The target is large ribosomal subunit protein eL30 from Thermoprotei.

Target sequence: MSSKTVSLDDEIRLLIKTGKVIIGAKRAVRALKIGKAKGVVIADKIPPWIEGDVLYYAKLGGVKVIRYGKTSYELGTTCGKPFPISTIAILDPGESRLLEEGE

Starting minibinder: SEEEELSAEELRRARRMWRKNERKLKRAMEENPDNDDEAEYRRYIRELMREIRKKFPPEIVEGFNDNLDTLLETLMRARRRRRRRRRRRRR

All structures and binding effects here are computed, not measured.

## Variant 1

Q: The binder's Arg15, on helix 1, rests on target Pro82, while its Gly63, on helix 3, grazes target Phe83. Tighter or looser binding after Arg15Gln + Gly63Asn?

A: Much looser, by prediction, so the starting design remains the reference. Gln15 adds a hydrogen bond to target Thr77 and Asn63 meets target Phe83, but binder Glu59 loses its salt bridge to target Lys81. That loss may outweigh both additions.

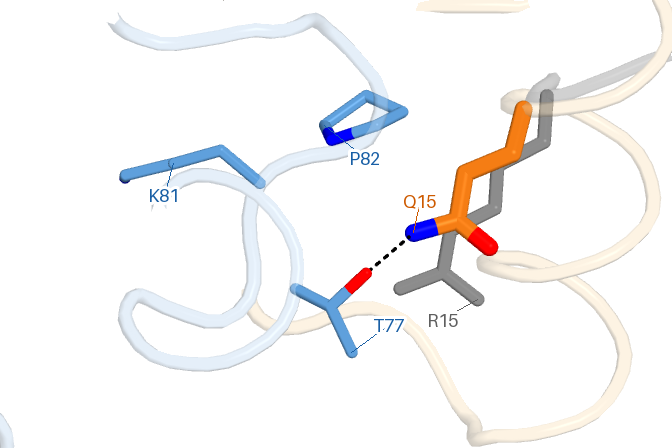
Arg15Gln (old side chain gray, new orange) with target Thr77, Lys81 and Pro82 (blue). Each close-up shows one of several predicted models, with close polar atoms joined by dashes; the text goes by what most predictions agree on, which may be fewer bonds.

## Variant 2

Q: Binder Leu11, on helix 1, lies against target Lys81 and Pro82. On helix 3, Glu59 and Glu62 form salt bridges with target Lys81 and Arg27, respectively. Could Leu11Val + Glu59Lys + Glu62Val give a tighter hold?

A: No, a far looser hold is predicted. Val11 hardly reaches the target and both bridges vanish, probably costing packing and charge attraction together.

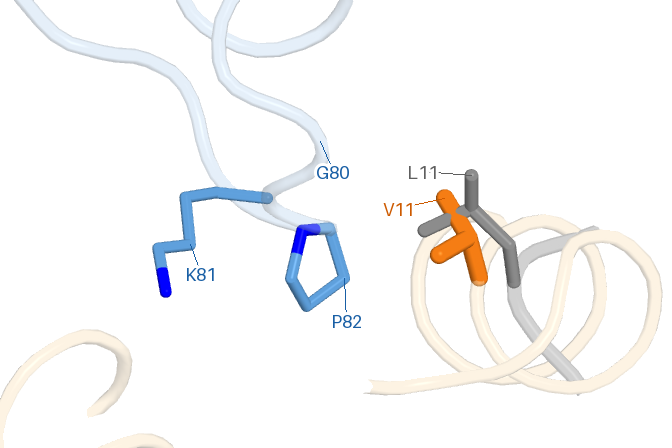
Leu11Val beside target Gly80, Lys81 and Pro82.

## Variant 3

Q: On binder helix 1, Trp18 hydrogen-bonds to target Tyr73 and contacts target Pro84, while Arg19 has no lasting partner. Glu73, on helix 3, leans on target Trp49. Is Trp18Phe + Arg19Lys + Glu73Tyr worth it?

A: Probably not; binding is predicted to fall. Phe18 keeps only target Pro84, Lys19 takes over the hydrogen bond, and the new tyrosine still meets target Trp49. These contacts don't explain the drop.

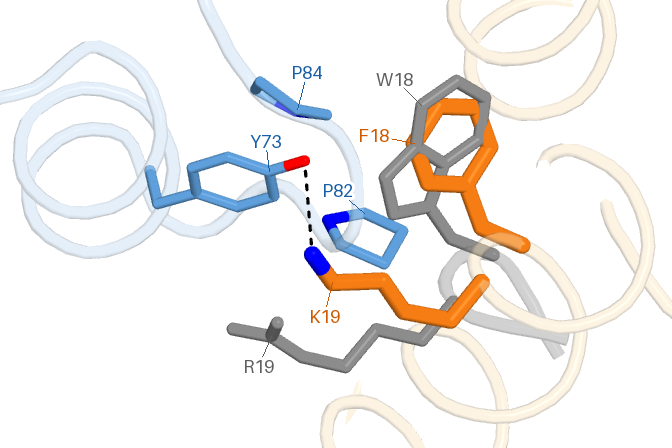
Trp18Phe + Arg19Lys with target Tyr73, Pro82 and Pro84.

## Variant 4

Q: Binder Trp18 spans target Tyr73 and Pro84. On helix 3, Ile60 touches target Pro82 and Glu62 pairs with target Arg27. What does Trp18Phe + Ile60Val + Glu62Arg do to binding?

A: It strengthens predicted binding, and all three mutations enter the reference. The smaller Phe18 and Val60 still reach target Pro84 and Pro82, respectively. Yet a hydrogen bond and a salt bridge disappear, and Arg62 lies against the equally positive target Arg27, so the contacts leave the gain unexplained.

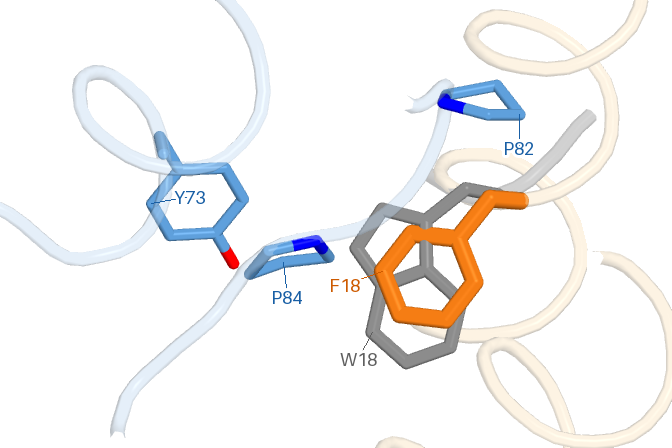
Trp18Phe with target Tyr73, Pro82 and Pro84.

## Variant 5

Q: Binder Glu22, on helix 1, hydrogen-bonds to target Tyr73. On helix 3, Arg62 meets target Arg27 and Phe64 covers target Pro82 and Phe83. Is Glu22Gln + Arg62Phe + Phe64Met favorable or unfavorable?

A: Unfavorable for predicted binding. Met64 keeps both contacts, but Gln22 lets go and Phe62 only brushes target Arg27. Binder Glu59 switches from target Lys81 to Arg27. The lost polar anchors may be responsible.

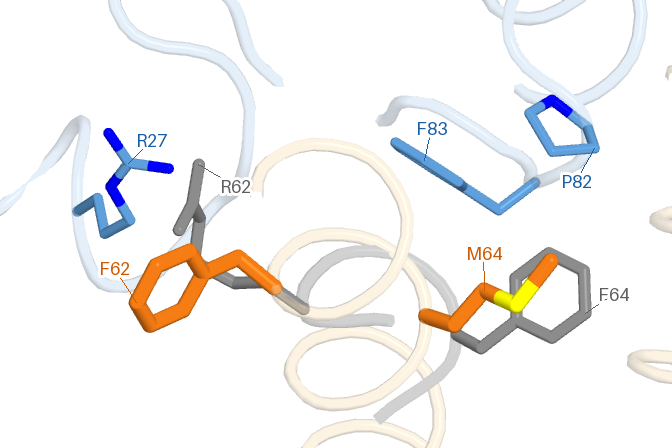
Arg62Phe + Phe64Met with target Arg27, Pro82 and Phe83.

## Variant 6

Q: Binder Leu11 and Phe64 both contact target Pro82, while Thr70, on helix 3, skims target Pro47, Trp49 and Ile50. Tighter or looser after Leu11Trp + Phe64Tyr + Thr70Ser?

A: Far looser in the model. Trp11 extends to target Thr77 and Gly80, Tyr64 hydrogen-bonds to the target backbone, and Ser70 stays marginal. However, binder Arg15 and Glu22 lose hydrogen bonds, perhaps because the added bulk shifts helix 1.

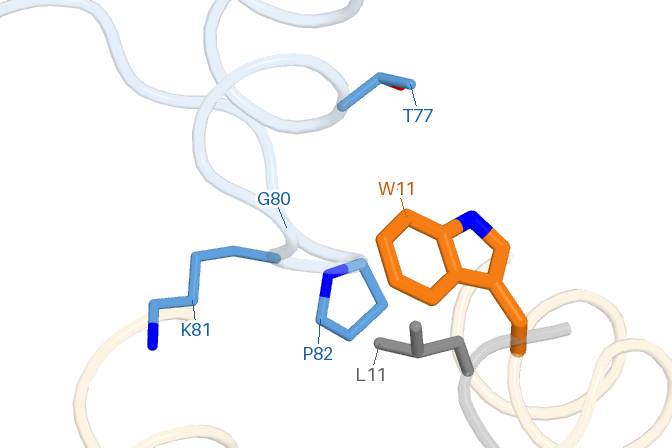
Leu11Trp with target Thr77, Gly80, Lys81 and Pro82.

## Variant 7

Q: On binder helix 1, Leu6 grazes target Pro82 and Leu11 covers target Lys81 and Pro82. Asn67, on helix 3, hydrogen-bonds to target Pro84's backbone. Could Leu6Gln + Leu11Thr + Asn67Asp tighten the hold?

A: No, the computed hold is much looser. Gln6 disengages, Thr11 keeps only target Pro82, and Asp67 loses the hydrogen bond. Aspartate lacks asparagine's donor for a backbone carbonyl, which plausibly contributes.

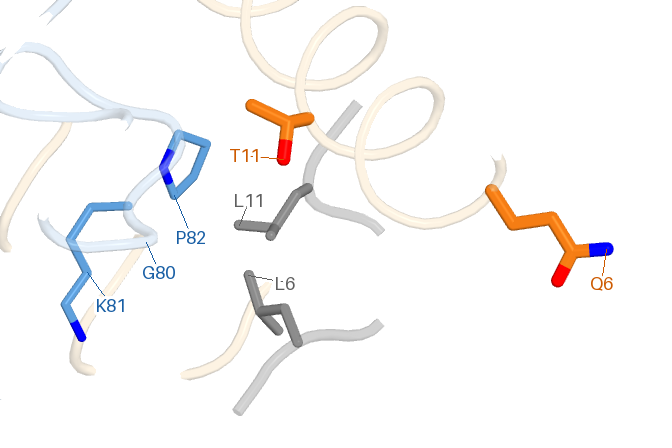
Leu6Gln + Leu11Thr near target Gly80, Lys81 and Pro82.

## Variant 8

Q: Binder Glu59 pairs with target Lys81, and Thr70 lightly touches the patch around target Ile50. Is Glu59Gln + Thr70Ser worth making?

A: Probably not; a steep fall in binding is predicted. Neutral Gln59 gives up the salt bridge and merely brushes target Phe83, while Ser70 makes little contact. The missing charge is a likely cause, though threonine's lost methyl group could matter too.

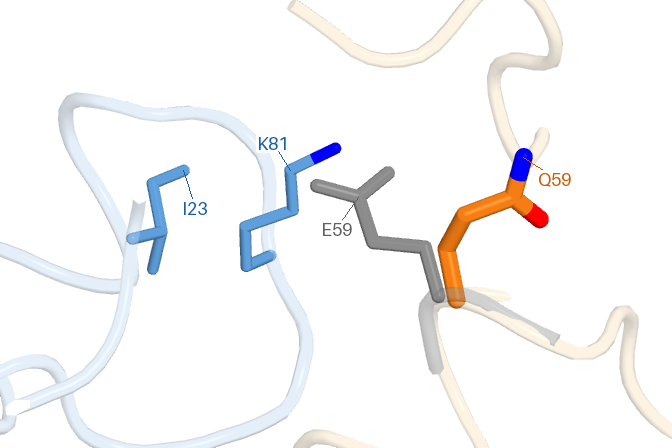
Glu59Gln with target Ile23 and Lys81.

## Variant 9

Q: Binder Glu22, Glu59 and Glu73 engage target Tyr73, Lys81 and Trp49, respectively. What does Glu22Pro + Glu59Asp + Glu73Lys do to binding?

A: It greatly weakens predicted binding, and the placement is too uncertain to read contacts from. Proline lacks the backbone NH that helices rely on, so it may disrupt helix 1.

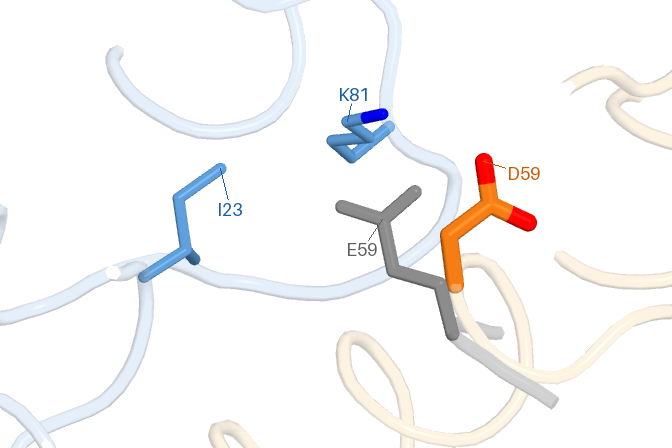
Glu59Asp near target Ile23 and Lys81, with the variant laid onto the reference's pose.

## Variant 10

Q: Binder Glu59 bridges to target Lys81, and Arg77, farther along helix 3, lies against target Trp49. Is Glu59Ser + Arg77Phe favorable or unfavorable?

A: Unfavorable for modeled binding. Phe77 still meets target Trp49, but binder Glu73 slips off that ring and Ser59 cannot form the salt bridge. The aromatic contact apparently fails to repay those losses.

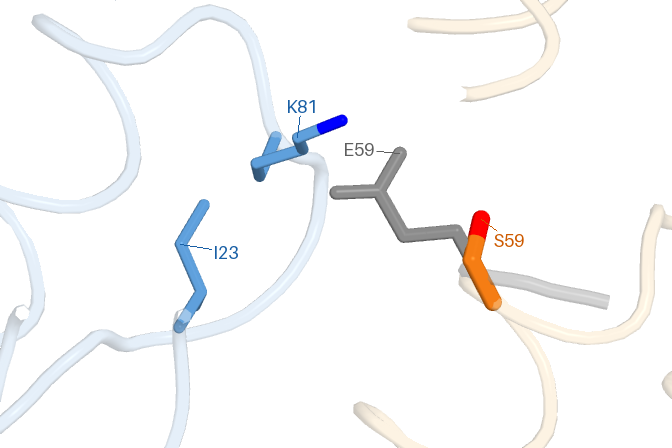
Glu59Ser with target Ile23 and Lys81.

## Variant 11

Q: Binder Leu11 and Glu59 both touch target Lys81, while Asn67 bonds to target Pro84's backbone. Tighter or looser after Leu11Ile + Glu59Asp + Asn67Leu?

A: Much looser is the prediction. Asp59 keeps the salt bridge, but Ile11 reaches only target Pro82, Leu67 cannot make the backbone bond, and binder Glu22 loses its bond to target Tyr73. Preserving the charge seems insufficient.

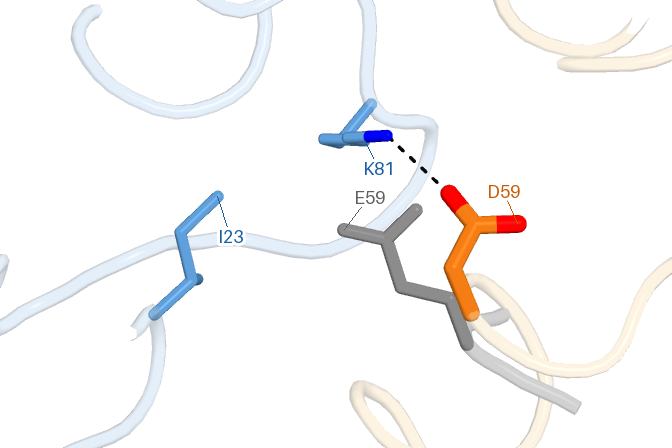
Glu59Asp with target Ile23 and Lys81.

## Variant 12

Q: In the reference, binder Arg15 hydrogen-bonds to target Lys81's backbone, Glu22 bonds to target Tyr73, and Arg77 rests on target Trp49. Is Arg15Ser + Glu22Ile + Arg77Met worth a try?

A: Probably not; binding is expected to drop sharply. No reliable arrangement emerges, so the cause is unclear, although isoleucine cannot replace Glu22's hydrogen bond.

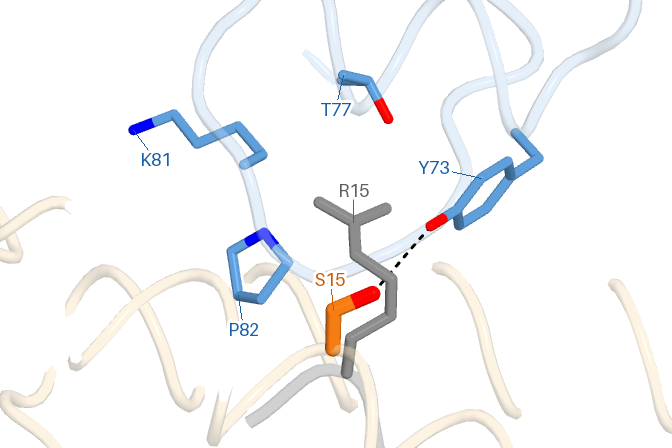
Arg15Ser with target Tyr73, Thr77, Lys81 and Pro82.

## Variant 13

Q: On binder helix 1, Ala14 sits against target Pro82 and Glu22 bonds to target Tyr73. Would Ala14Ile + Glu22Asp pay off?

A: Probably not; predicted binding is far weaker, and the complex cannot be modeled with confidence. Isoleucine may crowd the proline, while the shorter aspartate may fall short of the tyrosine.

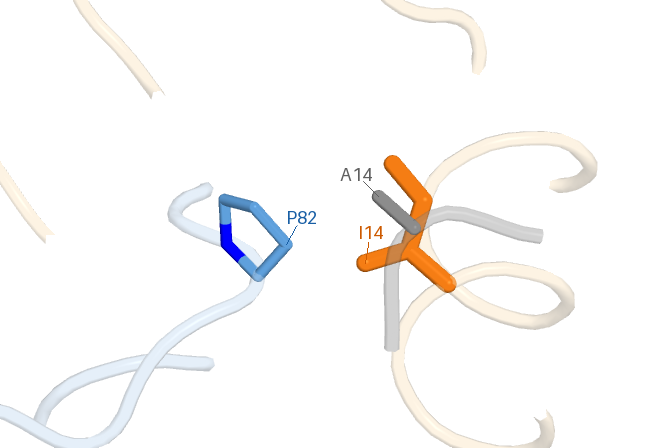
Ala14Ile beside target Pro82.

## Variant 14

Q: Binder Leu11 contacts target Lys81 and Pro82, Arg62 adjoins target Arg27, and Arg77 meets target Trp49. What does Leu11Asn + Arg62Trp + Arg77Tyr do to binding?

A: Nothing notable; predicted binding holds steady and the reference stays. Asn11 hydrogen-bonds to target Gly80's backbone, Trp62 covers target Ile23 and Arg27, and Tyr77 keeps target Trp49. Target Lys81 loses binder Arg15 and Glu59 but gains a salt bridge to binder Glu3, so the changes may cancel.

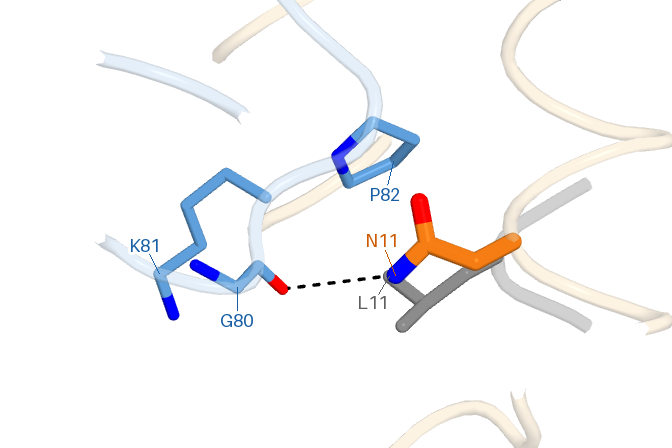
Leu11Asn with target Gly80, Lys81 and Pro82.

## Variant 15

Q: Binder Leu6 just reaches target Pro82, and Glu73 leans on target Trp49. Is Leu6Phe + Glu73Leu favorable or unfavorable?

A: Unfavorable for computed binding. Leu73 keeps the tryptophan contact and Phe6 settles onto target Pro82, but binder Ala14 comes off that proline. The larger ring may simply displace existing packing.

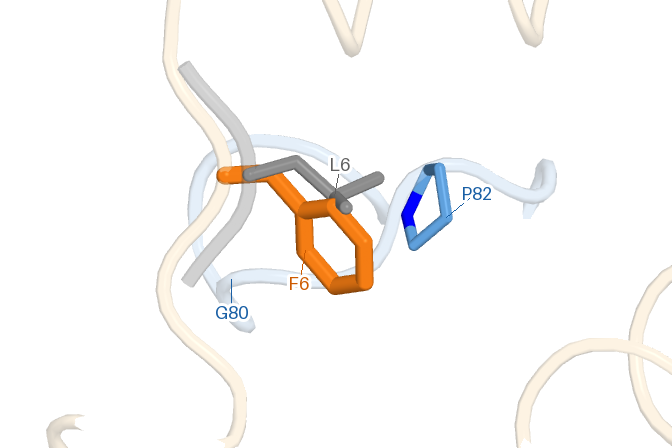
Leu6Phe near target Gly80 and Pro82, with the old binder laid onto the new pose.

## Variant 16

Q: Along binder helix 3, Val60 touches target Pro82, Asp69 has no consistent partner, and Glu73 meets target Trp49. Tighter or looser after Val60Ile + Asp69Val + Glu73Ile?

A: Looser, by prediction. Their contacts are unchanged, though binder Glu59 lies less closely against target Lys81. Removing two negative charges may reduce attraction to nearby positive target residues.

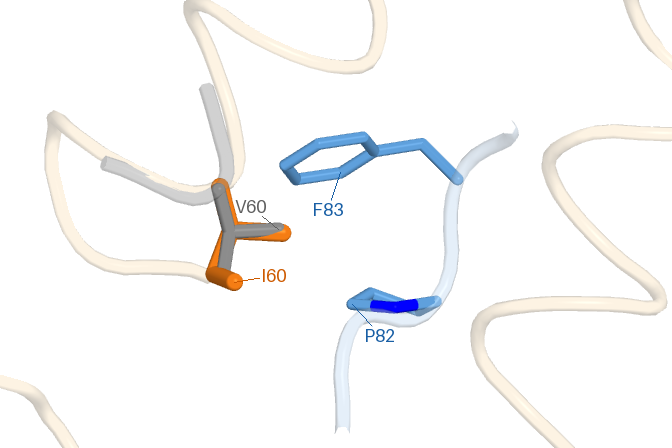
Val60Ile with target Pro82 and Phe83.

## Variant 17

Q: Binder Phe18 rests on target Pro84, and Gly63 skims target Phe83. Could Phe18Trp + Gly63Ser give a tighter hold?

A: No, a much looser hold is predicted, with no dependable structure. Both replacements of Gly63 accompany large losses, hinting that room is scarce there, although the restored tryptophan could share the blame.

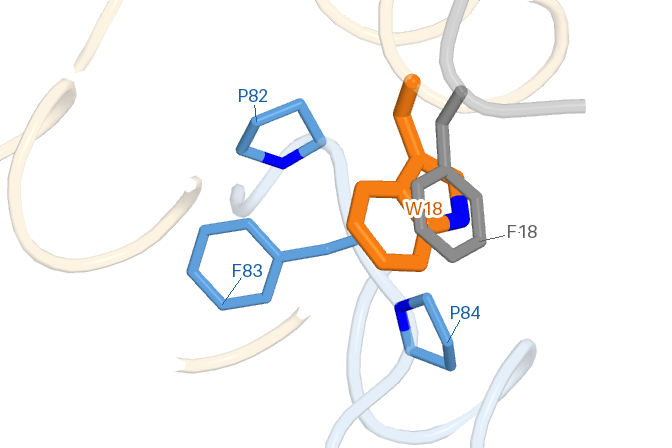
Phe18Trp with target Pro82, Phe83 and Pro84.

## Variant 18

Q: Binder Arg15 bonds to target Lys81's backbone and touches target Pro82, while Thr70 grazes target Pro47, Trp49 and Ile50. Is Arg15Ala + Thr70Val worth it?

A: Probably, yes. A gain in binding is predicted, and both mutations join the reference. Ala15 loses the bond but keeps the proline, Val70 nestles against target Ile50, and binder Thr74 now contacts target Pro47 and hydrogen-bonds to target Trp49. Trading threonine's hydroxyl for a methyl plausibly suits this nonpolar patch, and alanine favors helices, but neither mutation is tested alone.

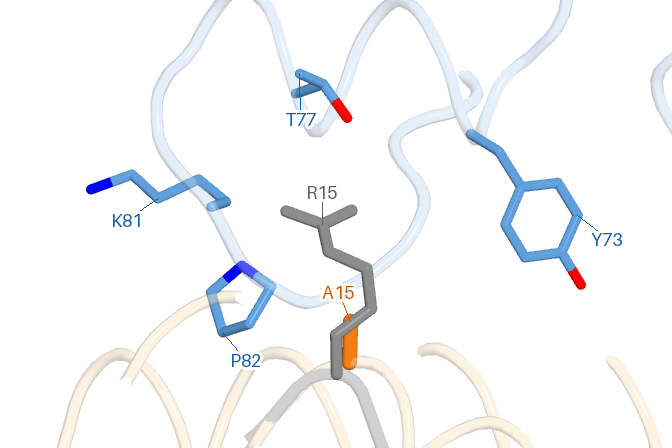
Arg15Ala with target Tyr73, Thr77, Lys81 and Pro82.

## What eL30 wants from a binder

Variant 18 is the best design, with predicted binding far better than the start. It carries Arg15Ala + Trp18Phe + Ile60Val + Glu62Arg + Thr70Val.

Final sequence: SEEEELSAEELRRAARMFRKNERKLKRAMEENPDNDDEAEYRRYIRELMREIRKKFPPEVVRGFNDNLDVLLETLMRARRRRRRRRRRRRR

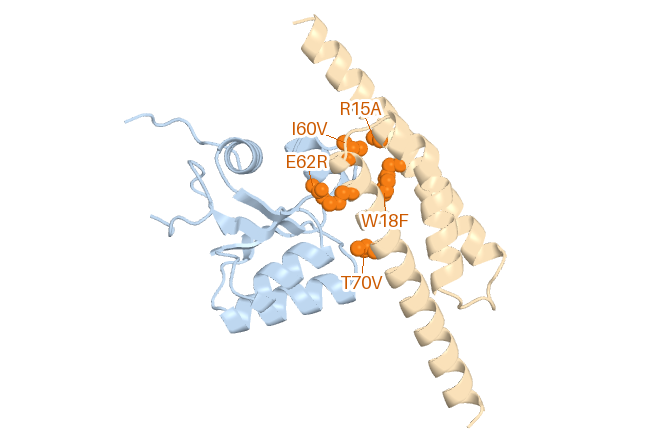
The final complex, with the target pale blue, the binder pale orange and side chains changed from the start as orange spheres.

The predictions favor a snug nonpolar surface around the target loop from Pro82 to Pro84. The binder supplies aliphatic Leu11 and Val60, small Ala14 and Ala15, and aromatic Phe18 and Phe64. Around these, the favored polar anchors are acidic Glu59 for target Lys81, Glu22 for target Tyr73, and the Asn67 amide for target Pro84's backbone.

At the second patch, the models favor nonpolar Val70 against target Ile50, with binder Glu73, Thr74 and Arg77 around target Trp49. Binder Asp69 and Glu73 also form salt bridges with target Lys26 in the final complex, which argues for keeping them acidic.

Because every mutation arrives with others, lessons about single positions remain inferences. Still, the predictions discourage replacing the binder's polar anchors, enlarging its Ala14 or Gly63, or shrinking position 70 to serine. They also disfavor adding contacts at the cost of existing hydrogen bonds and salt bridges unless something makes up the loss.